The target is a BolA-like protein.

Target sequence: MSLKAKLEEALTKALKPTFLELIDQSGGCGPSFVIKIVSKQFTNVKLLERHRMVNSAIAEHMPLIHSVSMKCKTPEEFHTETQNM

Starting nanobody, numbered sequentially along its chain: QVQLQESGGGLVQAGGSLRLSCAASGSISSFNQLGWYRQAPGKLRELVAAISSSGSTFYADSVKGRFTISRDNAKNTVYLQMNSLKAEDTAVYYCNAERFTYNRDVEYWGQGTQVTVSS

The predicted pose of the binder on its target:
Amino acid sequence: MSLKAKLEEALTKALKPTFLELIDQSGGCGPSFVIKIVSKQFTNVKLLERHRMVNSAIAEHMPLIHSVSMKCKTPEEFHTETQNM
Amino acid sequence: QVQLQESGGGLVQAGGSLRLSCAASGSISSFNQLGWYRQAPGKLRELVAAISSSGSTFYADSVKGRFTISRDNAKNTVYLQMNSLKAEDTAVYYCNAERFTYNRDVEYWGQGTQVTVSS
């Protein structure tokens, strides 16, 4: 099972997301990922703590990872997301 | 530069069905998120459904069980099957594609297709 698949499994078990996308952006420096995760567990949780929850869920695998960046949203935030063009 | 073109909108009676299509001018397999937004007059644009490159799907509560997003990578097309349509579903529907990079997101939007649900 790939590192990406292991991360997806860990995030699913810990955070029960309603939407999850994990993008492998690995380059010359080693494994790198962008995580977009939508979970009700982020409701009323400040951004720093959301990041800590994600890091905790994947902590076992962090020694293998060069970098990770994340976008952590609630379902309501995801539903009401707008962007000026 | 990817262009998105929606089709399949129109006038339909309440309880009816429509299937929206969004044809891309390039490969959709490179996008991490494909979705459908809608905007009714006087309202903010809202996300209706999204599908990730891994197949994860999101639906707004107002459309769950009635709408289905899907994609066909071979045809570079995203679909929205809309069943049991209600007057409240009347809006312009927009196709959206995003590619997440390490430091930025790149987005593309279609021009929209009107869906009008009459009683």

All structures and outcomes here come from a structural model and are plausible predictions that have not been tested by experiment.

## Candidate 1

Problem: The starting nanobody is the first template. What does p.Ala50Arg + p.Ser53Asp, in its CDR2 loop, do?

Solution: The pair is computed to be unfavorable. It adds two charges, but neither design has a reliable placement on the target, so no contact explains the result.

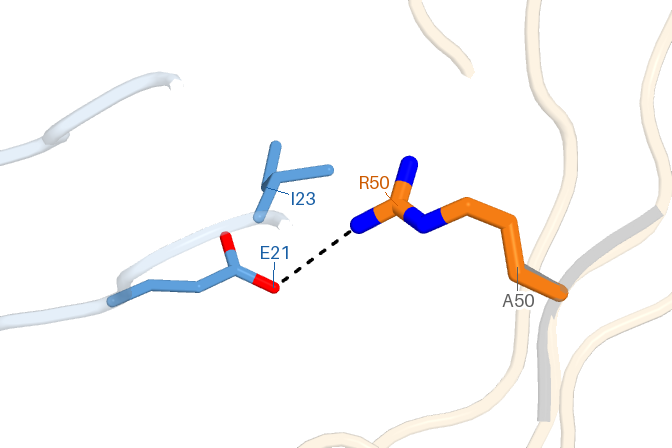
The p.Ala50Arg site near target Glu21 and Ile23, with the old binder overlaid on the new pose (old side chain gray, new orange, target residues blue). Each close-up shows one of several predicted models, with close polar atoms joined by dashes; the discussion ignores those that don't recur across predictions.

## Candidate 2

Problem: How does p.Ser52Pro + p.Thr57Glu, in CDR2, compare with the template?

Solution: It is expected to be a weaker binder. Proline restricts the backbone and glutamate adds charge, but the binding geometry remains uncertain.

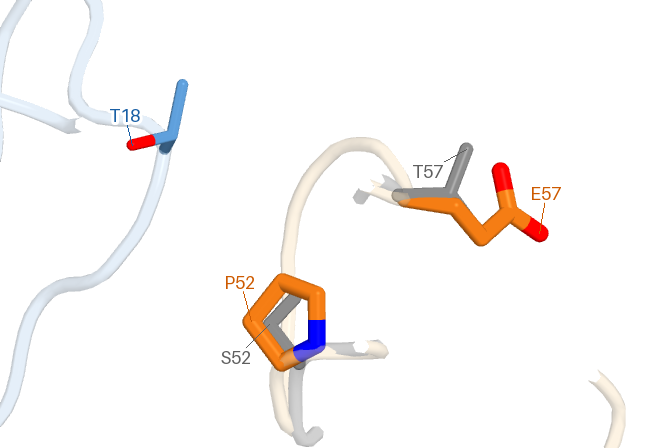
The p.Ser52Pro + p.Thr57Glu sites with target Thr18, the old binder overlaid on the new pose.

## Candidate 3

Problem: What follows from p.Thr57Ala + p.Asp105Gln, in CDR2 and CDR3?

Solution: Removing this hydroxyl and this charge is computed to be unfavorable. No trustworthy pose shows why.

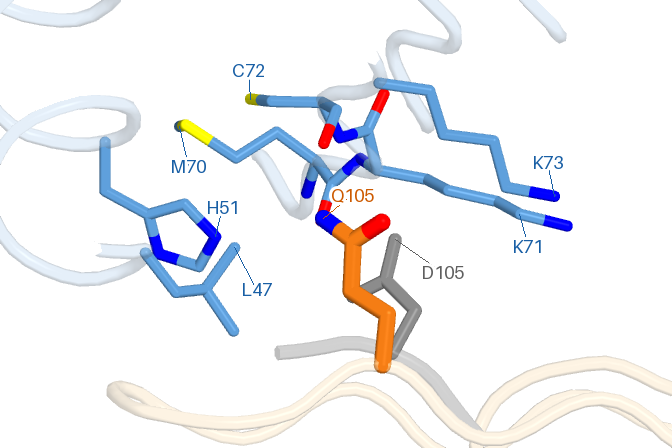
The p.Asp105Gln site with target residues including Lys71 and Lys73, the old binder overlaid on the new pose.

## Candidate 4

Problem: How does p.Ser52Asn + p.Tyr102Thr, in CDR2 and CDR3, fare?

Solution: A weaker binder is expected. One polar side chain grows and an aromatic ring disappears, with no dependable contacts to interpret.

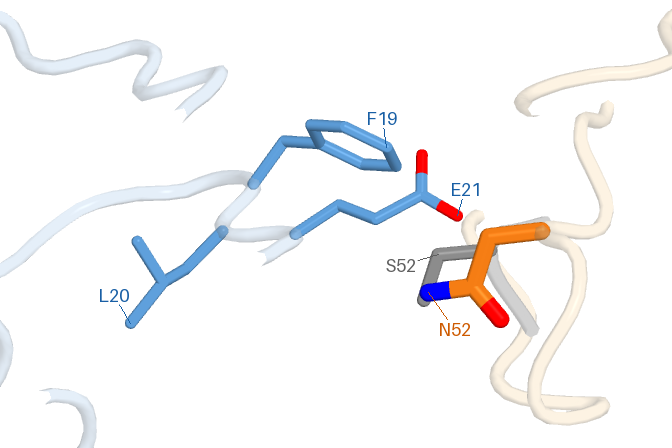
The p.Ser52Asn site with target Phe19, Leu20 and Glu21.

## Candidate 5

Problem: What is the effect of p.Phe58Asp + p.Asp105Val, in CDR2 and CDR3?

Solution: The combination is computed to be unfavorable. Hydrophobic and acidic character trade places, and the pose stays unresolved.

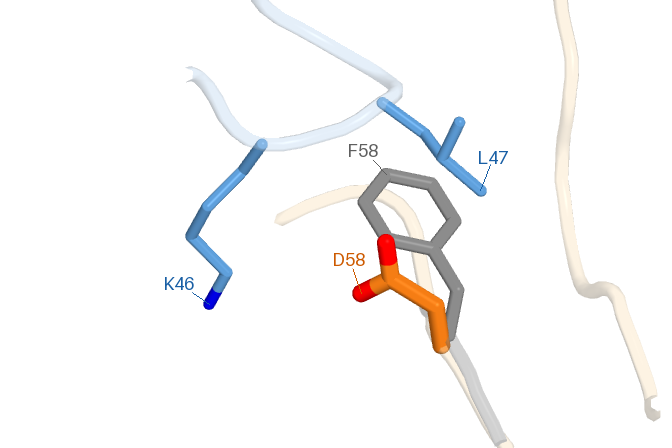
The p.Phe58Asp site with target Lys46 and Leu47, the old binder overlaid on the new pose.

## Candidate 6

Problem: What does p.Gln33Ile + p.Glu107Asn, in CDR1 and CDR3, do?

Solution: This candidate is expected to be a weaker binder, again without a reliable pose to explain it. The template remains the starting nanobody.

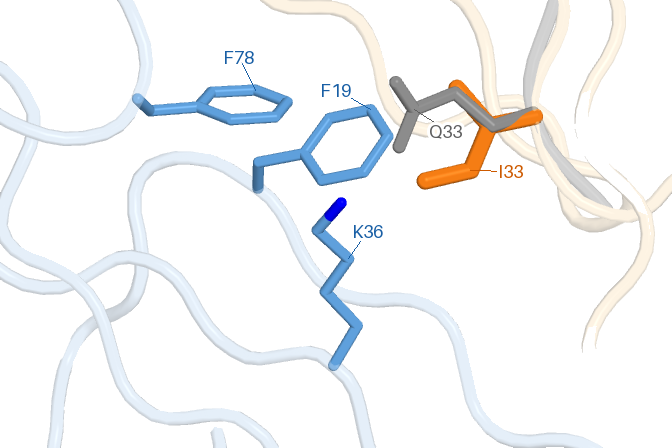
The p.Gln33Ile site with target Phe19, Lys36 and Phe78.

## Candidate 7

Problem: How does p.Asp105Glu + p.Glu107His, in CDR3, compare?

Solution: It is expected to be a much stronger binder and becomes the template. A credible pose emerges, in which binder His107 packs against and hydrogen-bonds to Gln83 on a target helix. Binder Glu105 grazes target Lys36, Lys71 and Gln83. Its longer reach toward the lysines may help, as may the histidine contact, but their contributions cannot be separated.

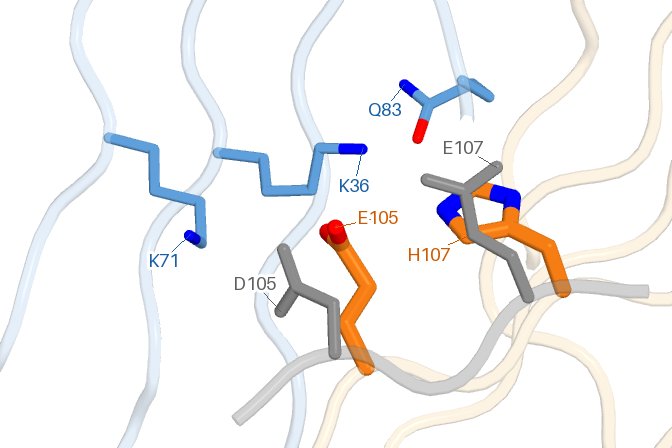
The p.Asp105Glu + p.Glu107His sites with target Lys36, Lys71 and Gln83.

## Candidate 8

Problem: What follows from p.Phe58Ile + p.His107Lys, in CDR2 and CDR3?

Solution: The pair is computed to be strongly unfavorable, and the pose becomes uncertain. In the template, binder Phe58 lies against target Phe19, Pro75, Phe78 and His79, a ring-rich patch that isoleucine may cover poorly. Replacing the histidine that holds target Gln83 could also be responsible.

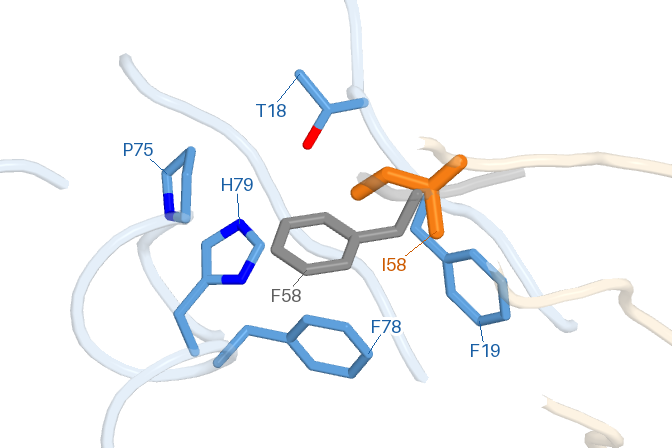
The p.Phe58Ile site with target Phe19, Pro75, Phe78 and His79.

## Candidate 9

Problem: How does p.Ser52Gly + p.Ser54Pro, in CDR2, fare?

Solution: A much weaker binder is expected, with no reliable pose. In the template, binder Ser52 rests on target Phe19 and Glu21, while binder Ser54 brushes target Glu8 and Leu20. Glycine loosens a backbone and proline constrains it, so either might distort the loop beside this target strand.

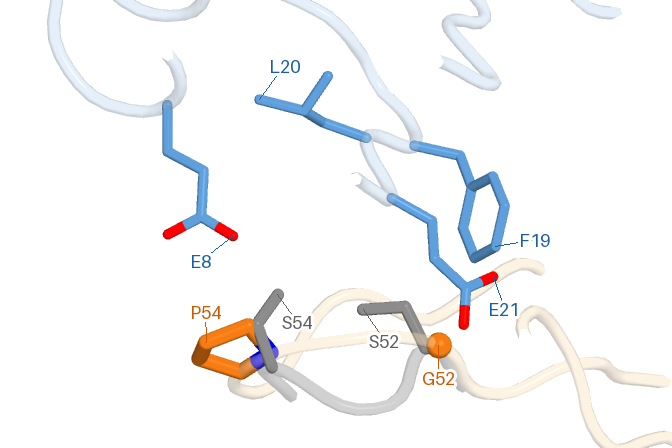
The p.Ser52Gly + p.Ser54Pro sites with target Glu8, Phe19, Leu20 and Glu21.

## Candidate 10

Problem: What is the effect of p.Ser53Thr + p.Glu105Asp, in CDR2 and CDR3?

Solution: It is computed to be unfavorable. Binder Thr53 keeps serine's hydrogen bond to target Glu21 and adds packing and a backbone hydrogen bond. Binder Asp105 forms a salt bridge with target Lys71, which glutamate only grazed. Other contacts appear at target Glu81 and Gln83, although binder Trp109 leaves target Met85. These mostly richer contacts do not explain the decline.

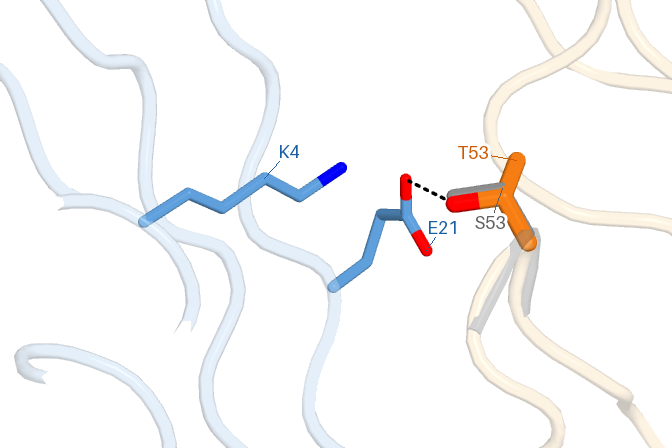
The p.Ser53Thr site with target Lys4 and Glu21.

## Candidate 11

Problem: What does p.Ser56Gln + p.Asn103Tyr, in CDR2 and CDR3, do?

Solution: This candidate is expected to be a far weaker binder, and its placement is unclear. Binder Ser56 hydrogen-bonds to the target's Leu20 backbone in the template, a geometry that longer glutamine may miss. Binder Asn103 only skims target Gln25, but tyrosine's bulk could also interfere.

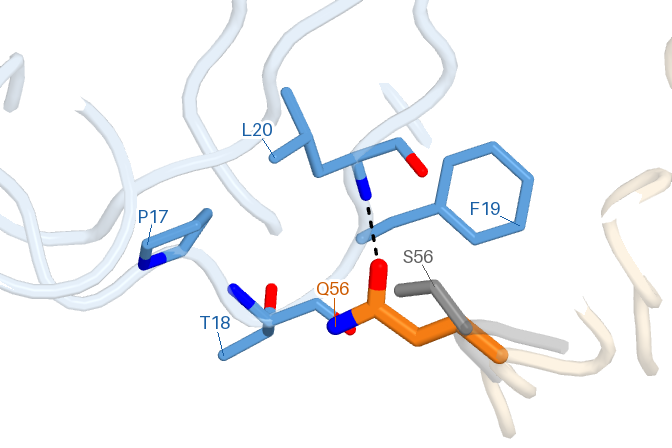
The p.Ser56Gln site with target Pro17, Thr18, Phe19 and Leu20.

## Candidate 12

Problem: How does p.Gln33Ile + p.Phe100Ile, in CDR1 and CDR3, compare?

Solution: The pair is computed to be favorable and is carried forward. Binder Ile33 keeps glutamine's contact with target Phe19, loses Phe78, and packs against Glu21 and Lys36 instead of hydrogen-bonding to the lysine. Binder Ile100 retains target Ile23 and Lys71, exchanges Val34 for Lys36, and makes a backbone hydrogen bond to Gln25.

Compact hydrophobic groups may suit these target strands, where even charged residues offer nonpolar stems. Since p.Gln33Ile also appears in unfavorable candidate 6, its value may depend on context.

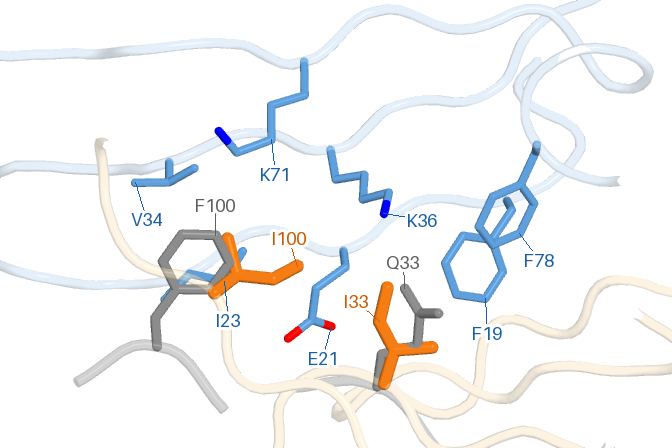
The p.Gln33Ile + p.Phe100Ile sites with target residues including Phe19, Glu21, Ile23 and Lys36.

## Candidate 13

Problem: What follows from p.Ile51Leu + p.Tyr102Phe, in CDR2 and CDR3?

Solution: A stronger binder is expected, and it becomes the template. Binder position 51 has only marginal contact with target Phe19 either way. Binder Tyr102 makes a backbone hydrogen bond to target Gln25, whereas Phe102 packs across target Gln25, Ser32, Phe33, Val34 and Ser69. Losing the hydroxyl may let the ring settle onto the sheet, though that substitution is not tested alone.

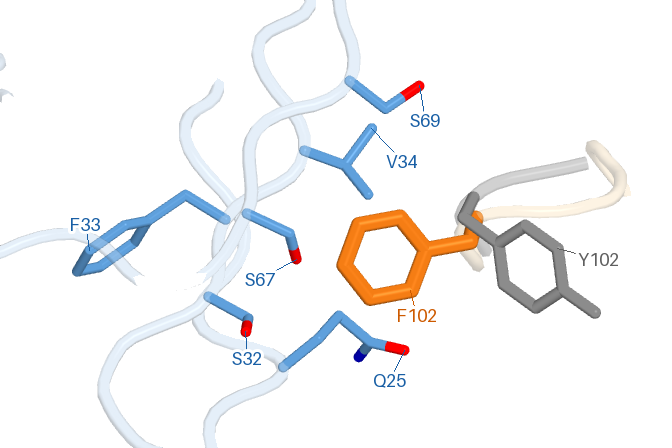
The p.Tyr102Phe site with target residues including Gln25, Phe33, Val34 and Ser69.

## Candidate 14

Problem: How does p.Ser53Arg + p.Ser56Thr, in CDR2, fare?

Solution: It is computed to be strongly unfavorable. Binder Arg53 keeps serine's backbone hydrogen bond to target Glu21 but loses the side-chain one, and no salt bridge forms. Binder Thr56 preserves the bond to the target's Leu20 backbone and adds packing on Phe19. Binder Ile33 also leaves target Glu21, so a poorer fit around that glutamate may outweigh the new contacts.

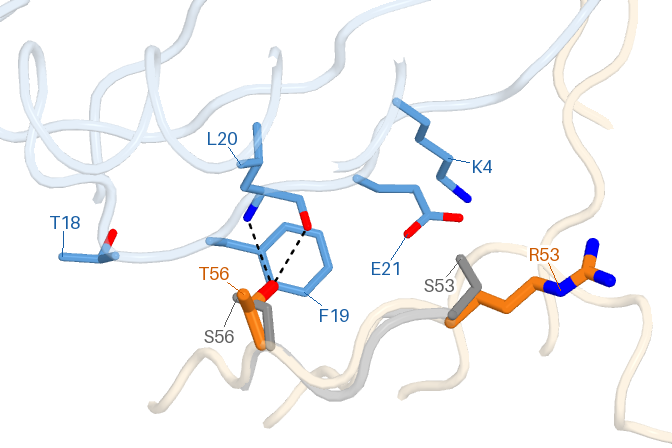
The p.Ser53Arg + p.Ser56Thr sites with target residues including Phe19, Leu20 and Glu21.

## Candidate 15

Problem: What is the effect of p.Ser53Gly + p.Thr101Val, in CDR2 and CDR3?

Solution: The result is expected to be a much weaker binder. Binder Gly53 loses serine's hydrogen bonds to target Glu21, and binder Asn32 and Ile33 lose contact with that residue too. Binder position 101 is peripheral, brushing target Gln25 and Val34 before and only Gln25 after. The disrupted Glu21 network seems the likelier cause.

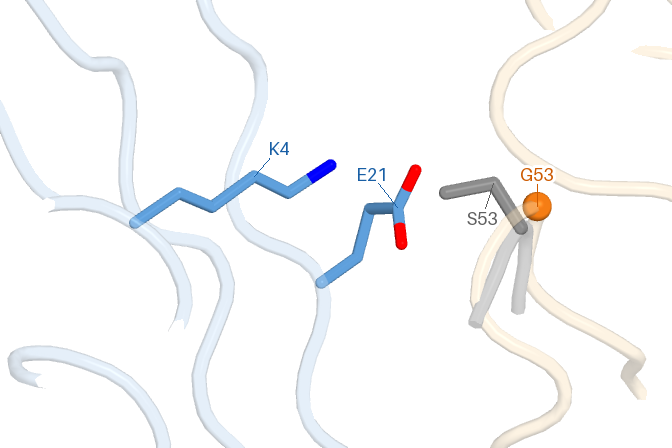
The p.Ser53Gly site with target Lys4 and Glu21.

## Candidate 16

Problem: What does p.Ser53Arg + p.Phe102Tyr, in CDR2 and CDR3, do?

Solution: Together they are computed to be unfavorable. Binder Arg53 merely grazes target Glu21, and binder Tyr102 exchanges phenylalanine's broad packing for a backbone hydrogen bond to target Gln25. Either loss could matter.

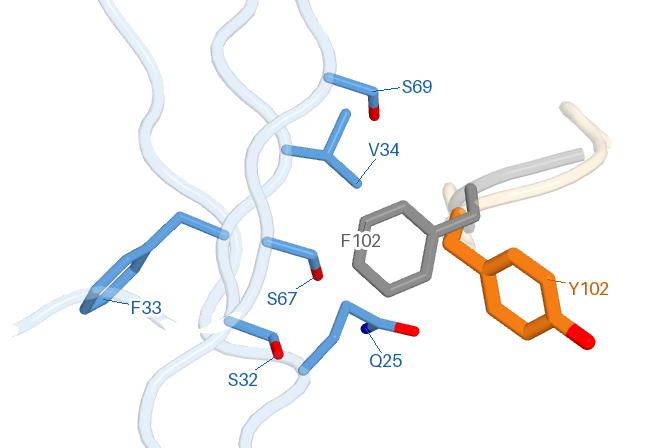
The p.Phe102Tyr site with target residues including Gln25, Phe33, Val34 and Ser69.

## Candidate 17

Problem: How does p.Leu51Tyr + p.Phe102His, in CDR2 and CDR3, compare?

Solution: A weaker binder is expected. Binder Tyr51, like leucine, only skims target Phe19. Binder His102 makes a backbone hydrogen bond to target Gln25 but gives up the sheet packing, suggesting that a polar ring is a poor replacement here.

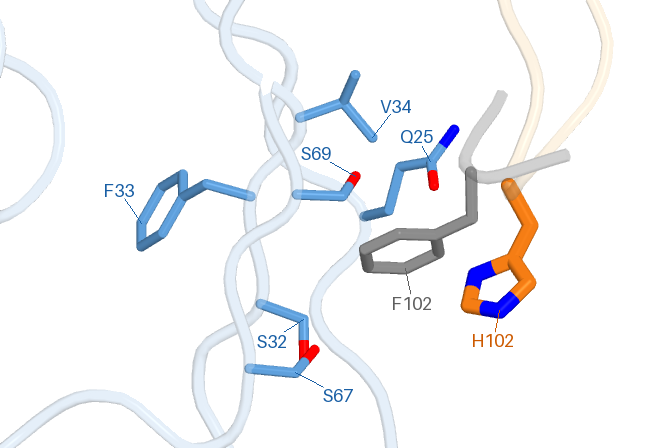
The p.Phe102His site with target residues including Gln25, Phe33, Val34 and Ser69.

## Candidate 18

Problem: What follows from p.Phe102Asn + p.Glu105His, in CDR3?

Solution: This pair is computed to be unfavorable. Binder Asn102 likewise trades packing for a backbone hydrogen bond to target Gln25. In this template, binder Glu105 forms a salt bridge with target Lys36 while lying near the like-charged Glu81. Histidine removes both interactions and packs on target Lys71, and binder His107 loses target Met85. The lost packing and salt bridge may both contribute.

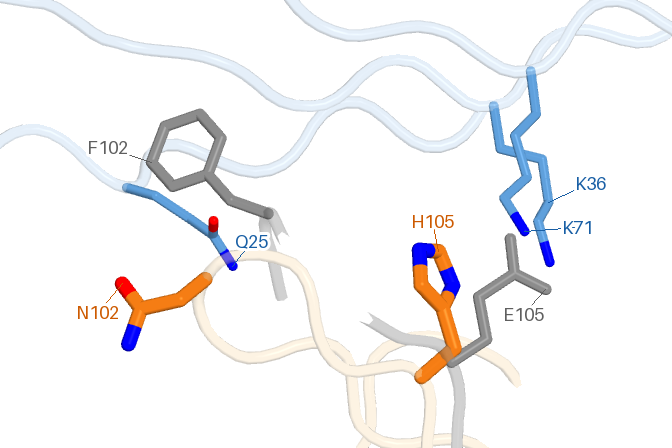
The p.Phe102Asn + p.Glu105His sites with target Gln25, Lys36 and Lys71, the old binder overlaid on the new pose.

## The final design

Candidate 13 is the best overall. It has a confidently modelled interface and is expected to be a much stronger binder than the start. It carries p.Gln33Ile + p.Ile51Leu + p.Phe100Ile + p.Tyr102Phe + p.Asp105Glu + p.Glu107His.

Final sequence: QVQLQESGGGLVQAGGSLRLSCAASGSISSFNILGWYRQAPGKLRELVAALSSSGSTFYADSVKGRFTISRDNAKNTVYLQMNSLKAEDTAVYYCNAERITFNREVHYWGQGTQVTVSS

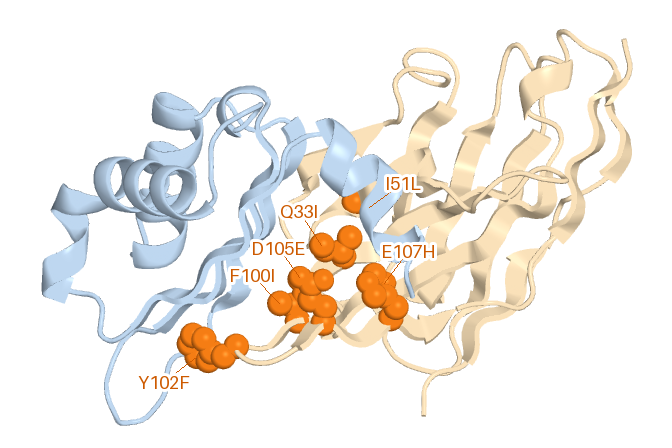
The final complex, with the target pale blue, the binder pale orange and the substituted side chains as orange spheres.

## What this target wants

The predictions favor nonpolar cover across the target's sheet and neighboring helix. Binder Phe58 supplies a ring against target Phe19, Pro75, Phe78 and His79, and binder Phe102 supplies another around target Phe33 and Val34. Compact isoleucines at binder positions 33 and 100 meet target Phe19 and Ile23, respectively.

They also favor small hydroxyl side chains along the target's Leu20–Glu21 stretch, where binder Ser52, Ser53 and Ser56 form hydrogen bonds, joined by binder Asn32. Acidic binder residues Glu98 and Glu105 pair with target Lys36, despite nearby Glu81. Binder His107 rests on target Met85, while framework residues 37, 44–47 and 109 line the helix from target Phe78 to Gln83.

Because substitutions come in pairs, individual preferences remain inferences. The predictions argue against polar replacements for binder Phe102, losing the ring at binder position 58, and putting glycine, proline or long side chains in place of the CDR2 serines. Extra contacts alone are no assurance of a more favorable prediction.